# Editing a helical minibinder against Bradyrhizobium PhoB

A valine on a surface helix, surrounded by arginine and lysine side chains, marks this site on PhoB, the OmpR-family phosphate regulon response regulator of an unclassified Bradyrhizobium. A 77-residue minibinder faces the site with its second and third helices. All structures and binding effects here are model predictions, and experiments might show otherwise.

Target sequence: MEVPKNQASKQLSDGDEQSNSARVACSRDHLEFLDVVMDVRTQRVSRSGRPIKMRPVEFRLLQYFLEHPQQVFSRAELLSSIWGQHLHVVSRTVDVHVGRLRKALNKNGQPNCIRTVHSRGYSLDAQD

Starting binder: SLRPRIRRLIRRIRRIIAQGILSEEHEEFLEDLLDYLIETLQEMLAGEEIPEDEKEFIRQLIEEADRLIEEYDRRNQ

This is the structural model for those sequences.
């Protein structure tokens, strides 16, 4: 299938370049998944083009999710990533910040994109 | 109902933070929880519906915070 518009398919990797670009835009300074966009350098977040005010911990939590979209993270993984060297801290701190992140992202009736994966943790994902 | 439990916990968190006896980690947790509860209470008072899965989050957090505060109260009597 030297079909046509897809010249990269024979010469390069076999990946569908456009599908990954559409769902995960990739630089460390500019992150997006679906309609959620983050500019790391300016510390700005928007959803569907509308700016979202976000506290620093929720910003870092969202950044971590945007760097790994659709990946399921346990509370322990999120705690370690965001709070660092906490030996044993109230694990429910993650839940508090997920709840606050959801409130910020879901304003104006936007569908939830931070899924609770029962018994496993949380994921940034398009499915509710 | 959930609203009186939220109001009670807000008062308890403010009291124990003011005592200055919390570890850094527990103070951070309770301060973050306090902000979340105040935001939630404001939404409830404005007539917004709180989703049922979020209510379950809050119930579990209330239980965890109550246990933590009770432990500090018991140790510092």
């Amino acid at each position: 299938m030297e079909v046509p518009k897809n010249q990269a398919s024979k010469q390069l990797s076999d990946g569908d370049e456009q599908s990954n670009s559409a769902r995960v835009a990739c630089s460390r300074d500019h992150l997006e998944f679906l309609d959620v966009v983050m500019d790391v350098r300016t510390q700005r977040v928007s959803r569907s083009g509308r700016p979202i005010k976000m506290r620093p911990v929720e910003f870092r939590l969202l950044q971590y999710f945007l760097e790994h979209p659709q990946q399921v993270f346990s509370r322990a993984e999120l705690l370690s990533s965001i709070w660092g060297q906490h030996l044993h801290v109230v694990s429910r701190t993650v839940d508090v910040h997920v709840g606050r992140l959801r409130k910020a992202l879901n304003k104006n009736g936007q569908p939830n994109c931070i899924r609770t994966v029962h018994s496993r943790g949380y994921s940034l994902d398009a499915q509710d | 109902s959930l609203r009186p439990r939220i109001r009670r916990l807000i008062r308890r968190i403010r009291r124990i933070i003011a005592q200055g006896i919390l570890s850094e980690e527990h103070e951070e947790f309770l301060e973050d929880l306090l902000d979340y509860l105040i935001e939630t209470l404001q939404e409830m008072l404005a007539g917004e519906e709180i989703p049922e899965d979020e209510k379950e989050f809050i119930r579990q957090l209330i239980e965890e915070a109550d246990r933590l505060i009770e432990e500090y109260d018991r140790r510092n009597q």

Each trial edits the template, meaning the best binder so far.

## Trial 1: Glu64Ile

Binder Glu64, on helix 3, rests against target Arg92. With isoleucine here, predicted binding is essentially unchanged, and the template stays. Ile64 also meets Arg92, suggesting that this contact does not need a negative charge.

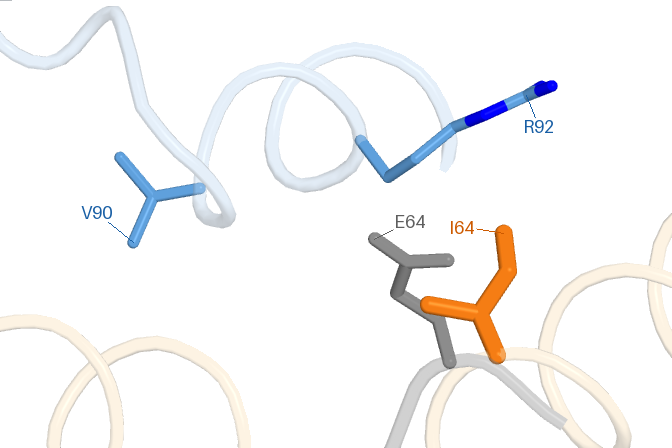
Glu64Ile near target Val90 and Arg92, with the old side chain gray, the new one orange and target residues blue. Dashes in these pictures mark polar contacts in a single prediction; the description keeps to bonds found in a majority of the models.

## Trial 2: Leu61Phe

Leu61, on binder helix 3, only grazes target Arg92, Asp95 and Val96. The phenylalanine variant scores below the template and is dropped. It has no reliable bound arrangement, perhaps because the ring needs more room than is available.

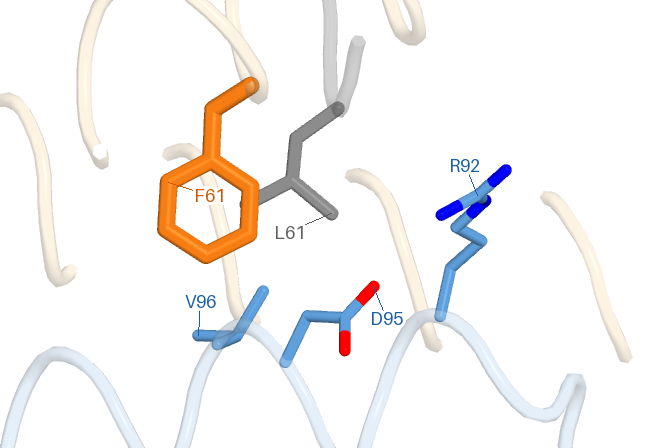
Leu61Phe beside target Arg92, Asp95 and Val96.

## Trial 3: Tyr36Gln

From binder helix 2, Tyr36 lies across target Val96, Gly99, Arg100 and Lys103. Glutamine is predicted to be very damaging, so tyrosine stays. The variant's placement is uncertain. Glycine leaves an opening on a helix surface, which a broad ring probably covers better than a flexible amide.

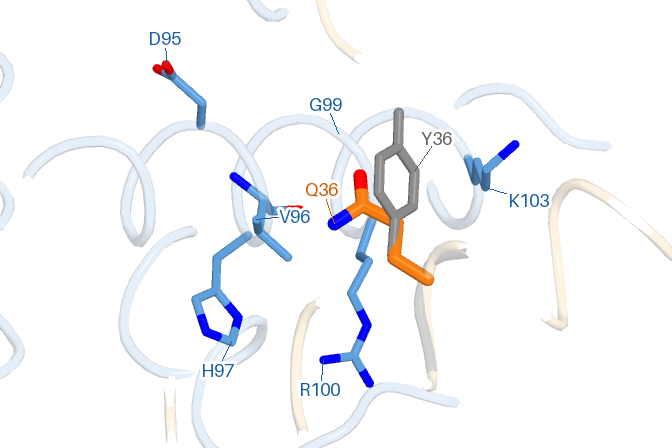
Tyr36Gln overlaid on the template's pose, near target Val96, Gly99, Arg100 and Lys103.

## Trial 4: Leu61Ile

Binder Leu61, lightly touching target Arg92, Asp95 and Val96, becomes its isomer. Predicted binding is sharply reduced, and the edit is discarded. No dependable complex emerges. Size is conserved, so the cause may be isoleucine's branch near the backbone, which alters packing and suits helices less well.

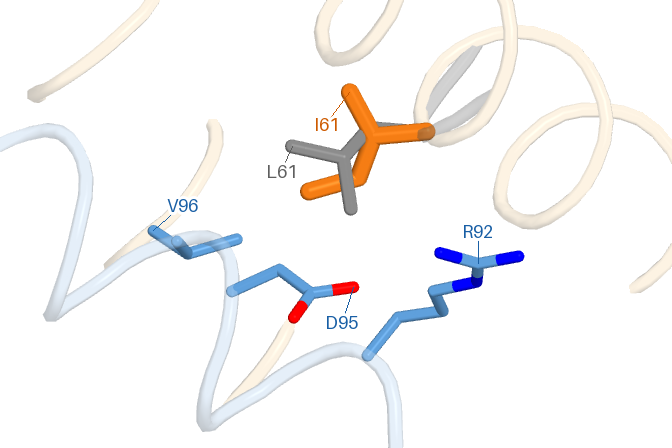
Leu61Ile superimposed on the template's pose, with target Arg92, Asp95 and Val96.

## Trial 5: Glu64Tyr

Tyrosine replaces binder Glu64 against target Arg92. The variant scores above the template and takes its place. Tyr64 contacts both Arg92 and Val90, while binder Glu39 gains contact with target Lys103. The ring plausibly offers arginine a flat surface that glutamate and isoleucine lack.

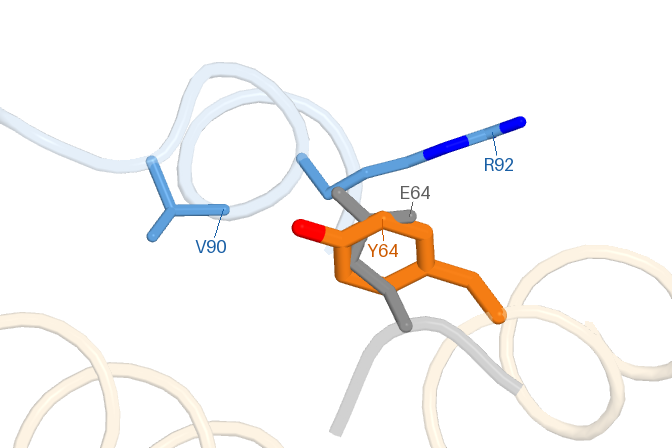
Glu64Tyr with target Val90 and Arg92.

## Trial 6: Glu54Asp

Glu54, on binder helix 3, forms a salt bridge with target Lys103. The aspartate variant is predicted to bind more weakly and is set aside. Asp54 loses the bridge and merely brushes target Arg102, and binder Glu39 loses its Lys103 contact. The shorter acid apparently cannot reach the lysine.

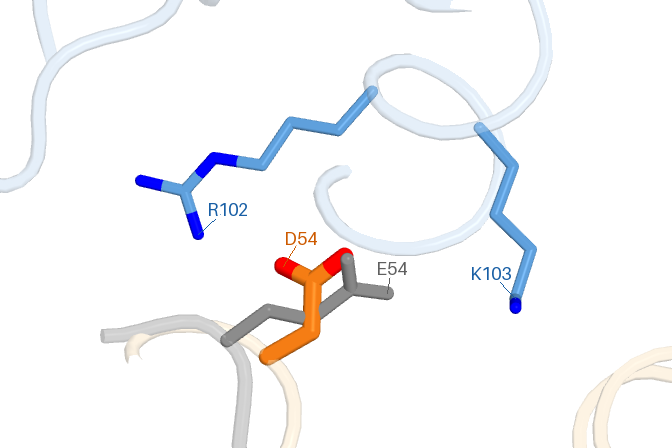
Glu54Asp near target Arg102 and Lys103.

## Trial 7: Glu25Phe

Binder Glu25, on helix 2, sits against target loop residues His88 and Val90. Phenylalanine is predicted to be tolerated, leaving the template as it is. The ring retains only His88. Binder Asp32 gains packing with target His97, while binder Asp35 loses a salt bridge to target Arg100, so the changes may cancel.

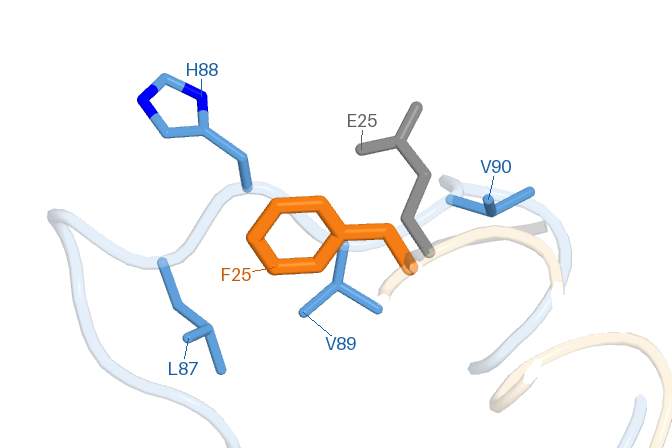
Glu25Phe beside target Leu87, His88, Val89 and Val90.

## Trial 8: Glu43His

On binder helix 2, Glu43 lies along target Lys103 and forms a salt bridge with it. The histidine variant scores far below the template and is dropped. His43 still touches Lys103, but without the bridge. New packing of binder Asp32 and Asp35 against target His97 and Arg55, respectively, seems unable to replace that charge pair.

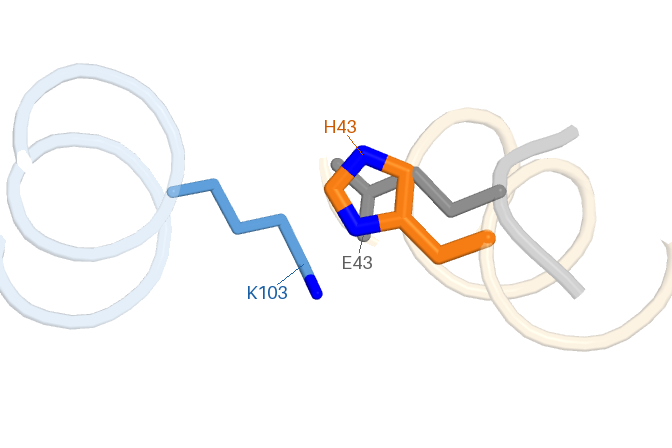
Glu43His next to target Lys103.

## Trial 9: Glu43Lys

This edit reverses the charge of binder Glu43, the partner of target Lys103. Predicted binding is greatly reduced, and glutamate stays. The binder cannot be placed with confidence. Repulsion between lysines may contribute, although the histidine result suggests that losing the acid is already costly.

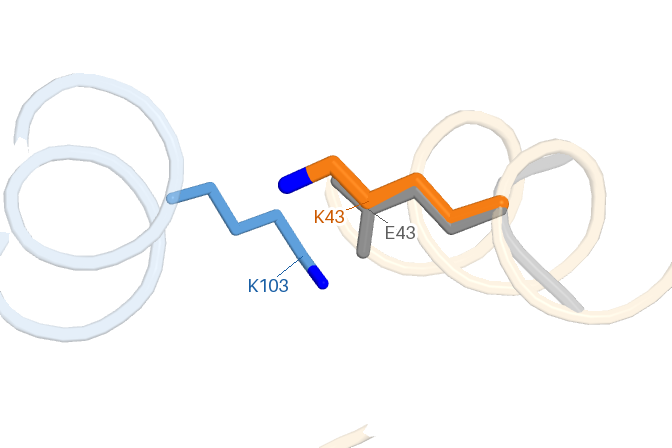
Glu43Lys laid onto the template's pose beside target Lys103.

## Trial 10: Glu25Asn

Binder Glu25, in contact with target His88 and Val90, becomes a shorter, neutral amide. The variant scores about level with the template, which is retained. Asn25 makes a hydrogen bond to the His88 backbone, perhaps worth little where water competes for it.

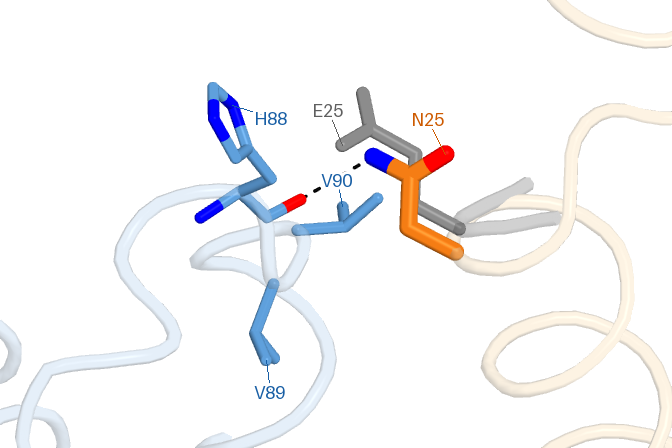
Glu25Asn with target His88, Val89 and Val90.

## Trial 11: Asp32Ala

Asp32, on binder helix 2, makes a hydrogen bond to target His97. Alanine is predicted to be advantageous and joins Tyr64 in the template. Ala32 settles against target Val96. Elsewhere, binder Glu54 adds packing with target Lys103, and Tyr64 loses target Val90. Beside a valine, a helix-favoring methyl group probably fits better than a charge that must shed water.

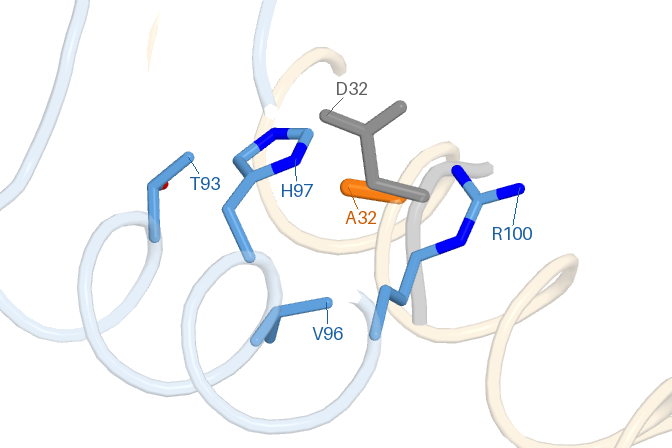
Asp32Ala among target Thr93, Val96, His97 and Arg100.

## Trial 12: Phe57Asn

Binder Phe57, on helix 3, leans on target Asp95 and Tyr122. With asparagine, predicted binding is reduced, so the ring stays. Asn57 makes a hydrogen bond to the Asp95 backbone. Binder Phe29 gains target Thr93, and binder Gln60 and Leu61 engage target Arg92, but Ala32 loses target Val96. These shifts apparently do not repay the lost aromatic packing.

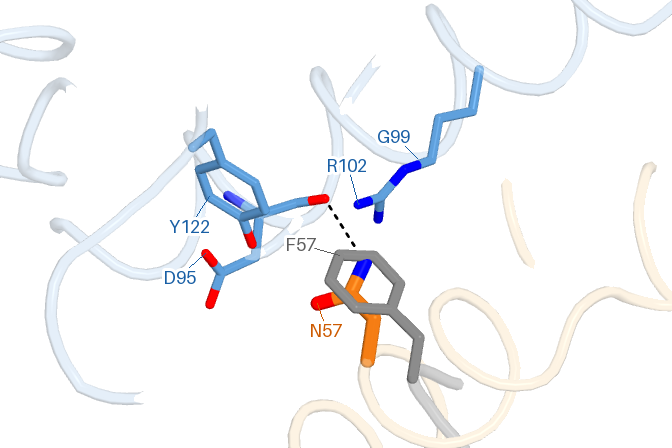
Phe57Asn near target Asp95, Gly99, Arg102 and Tyr122.

## Trial 13: Leu61Tyr

In the current template, binder Leu61 rests on target Val96. The tyrosine variant is predicted to bind much more weakly and is discarded. Its bound position is unresolved. As with phenylalanine, crowding is a plausible cause, possibly compounded by burying a hydroxyl.

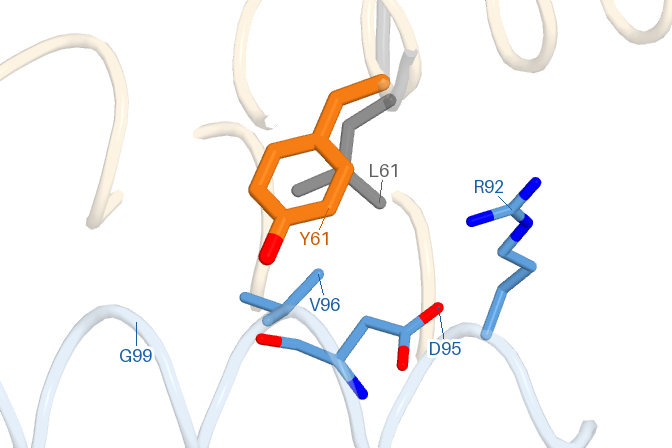
Leu61Tyr overlaid on the template's pose, with target Arg92, Asp95, Val96 and Gly99.

## Trial 14: Glu25Ala

Binder Glu25 now touches target His88, Val89 and Val90. Predicted binding is improved by alanine, which is carried forward. Ala25 keeps His88 and Val89, while binder Glu54 loses packing with target Lys103 but retains its salt bridge. The contacts do not explain the gain. Since phenylalanine and asparagine also remove the charge, alanine's small size or helix preference may matter.

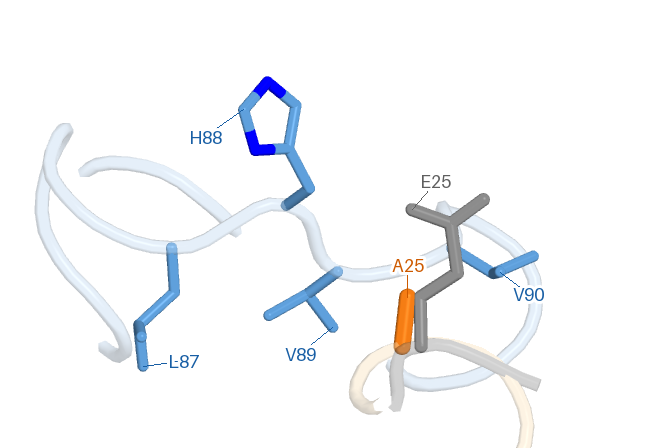
Glu25Ala beside target Leu87, His88, Val89 and Val90.

## Trial 15: Leu33Ile

Leu33, on binder helix 2, presses against target Val96. Isoleucine is predicted to be severely damaging, and leucine is kept. No trustworthy pose results. As at position 61, branching beside the backbone may disturb the helix or its fit around the valine.

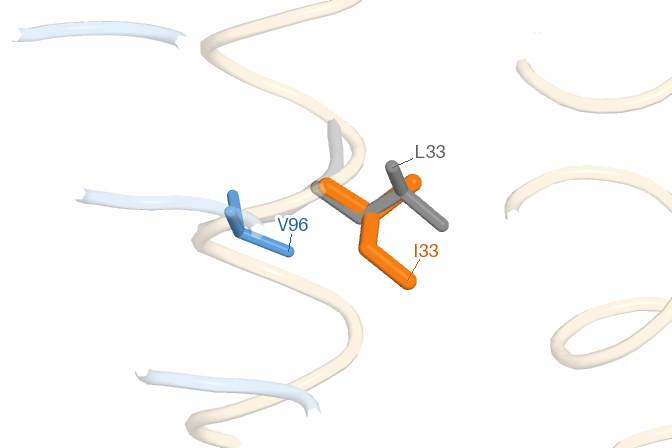
Leu33Ile superimposed on the template's pose next to target Val96.

## Trial 16: Phe29Trp

Binder Phe29, on helix 2, covers target Arg92 and Val96. The tryptophan variant scores far below the template and is not kept. Trp29 preserves those contacts, adds target Val90 and Thr93, and makes a hydrogen bond to the Arg92 backbone. This leaves the loss unexplained, though the larger ring may strain the surrounding fit.

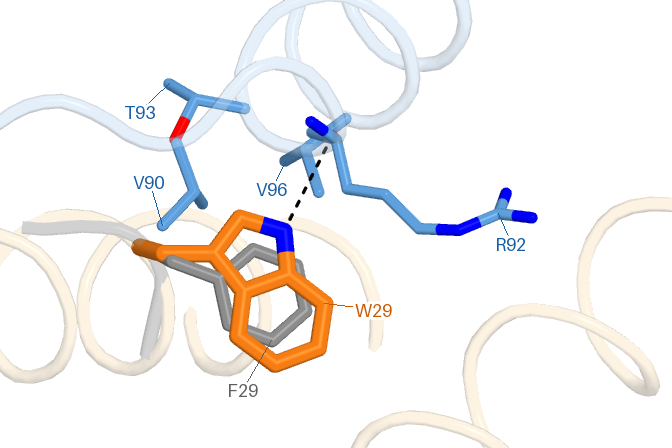
Phe29Trp among target Val90, Arg92, Thr93 and Val96.

## Trial 17: Leu61Tyr

Tyrosine again replaces binder Leu61 against target Val96, this time with Ala25 present. Predicted binding is once more greatly reduced, and the template stands. The pose is again uncertain, consistent with a local misfit that Ala25 does not relieve.

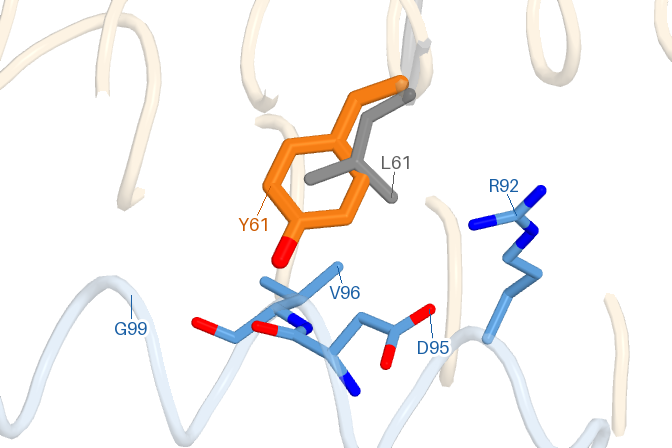
Leu61Tyr laid onto the Ala25 template's pose, near target Arg92, Asp95, Val96 and Gly99.

## Trial 18: Asp35Asn

Asp35, on binder helix 2, forms a salt bridge with target Arg55 in this template. Asparagine leaves predicted binding about unchanged and is not adopted. Asn35 loses the bridge and only skims target Arg100, suggesting that this charge pair contributes little.

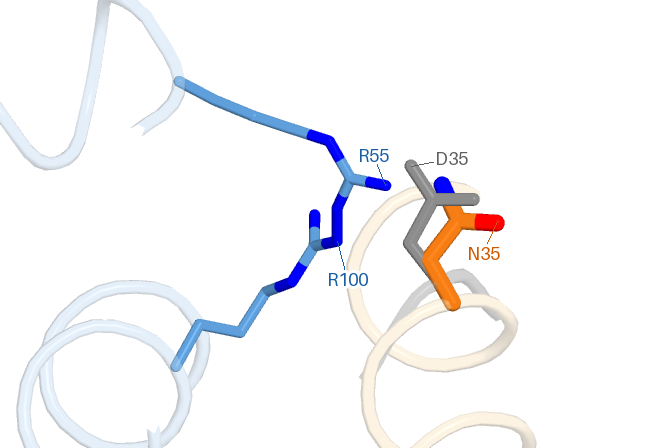
Asp35Asn with target Arg55 and Arg100.

## Glu25Ala + Asp32Ala + Glu64Tyr

The best design in the series is the template from trial 14, which is predicted to bind much more tightly than the start and has a confidently modelled interface.

Final binder: SLRPRIRRLIRRIRRIIAQGILSEAHEEFLEALLDYLIETLQEMLAGEEIPEDEKEFIRQLIEYADRLIEEYDRRNQ

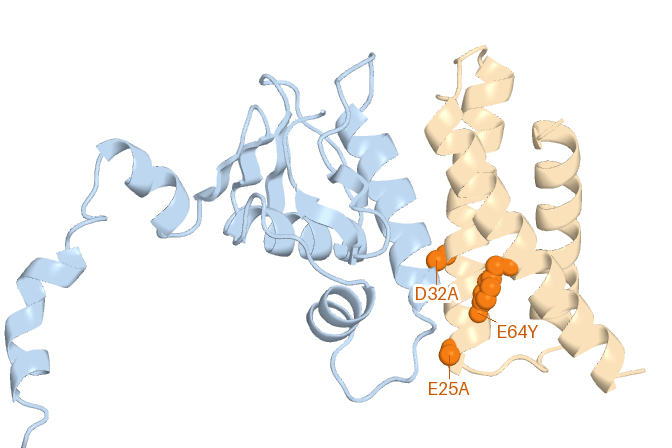
The final complex, with the target pale blue, the binder pale orange and side chains that differ from the start as orange spheres.

## What this target wants from a binder

The predictions favor a closely fitted hydrophobic patch around target Val96, built from binder Phe29, Leu33, Tyr36 and Leu61, with a small alanine at 32. They also favor alanine at 25 against the target's His88 loop, and aromatic rings at 57, facing target Asp95 and Tyr122, and at 64, facing target Arg92.

At target Lys103, the preferred partners are glutamates at binder positions 43 and 54, alongside a hydrogen bond from Thr40, which is untested. The acid at binder position 35 appears dispensable.

The predictions argue against isoleucine at 33 or 61, bulkier side chains at 29 or 61, amides in place of the rings at 36 or 57, a neutral or positive residue at 43, and a shorter acid at 54. At this site, extra contacts appear to matter less than side chains of suitable shape and reach.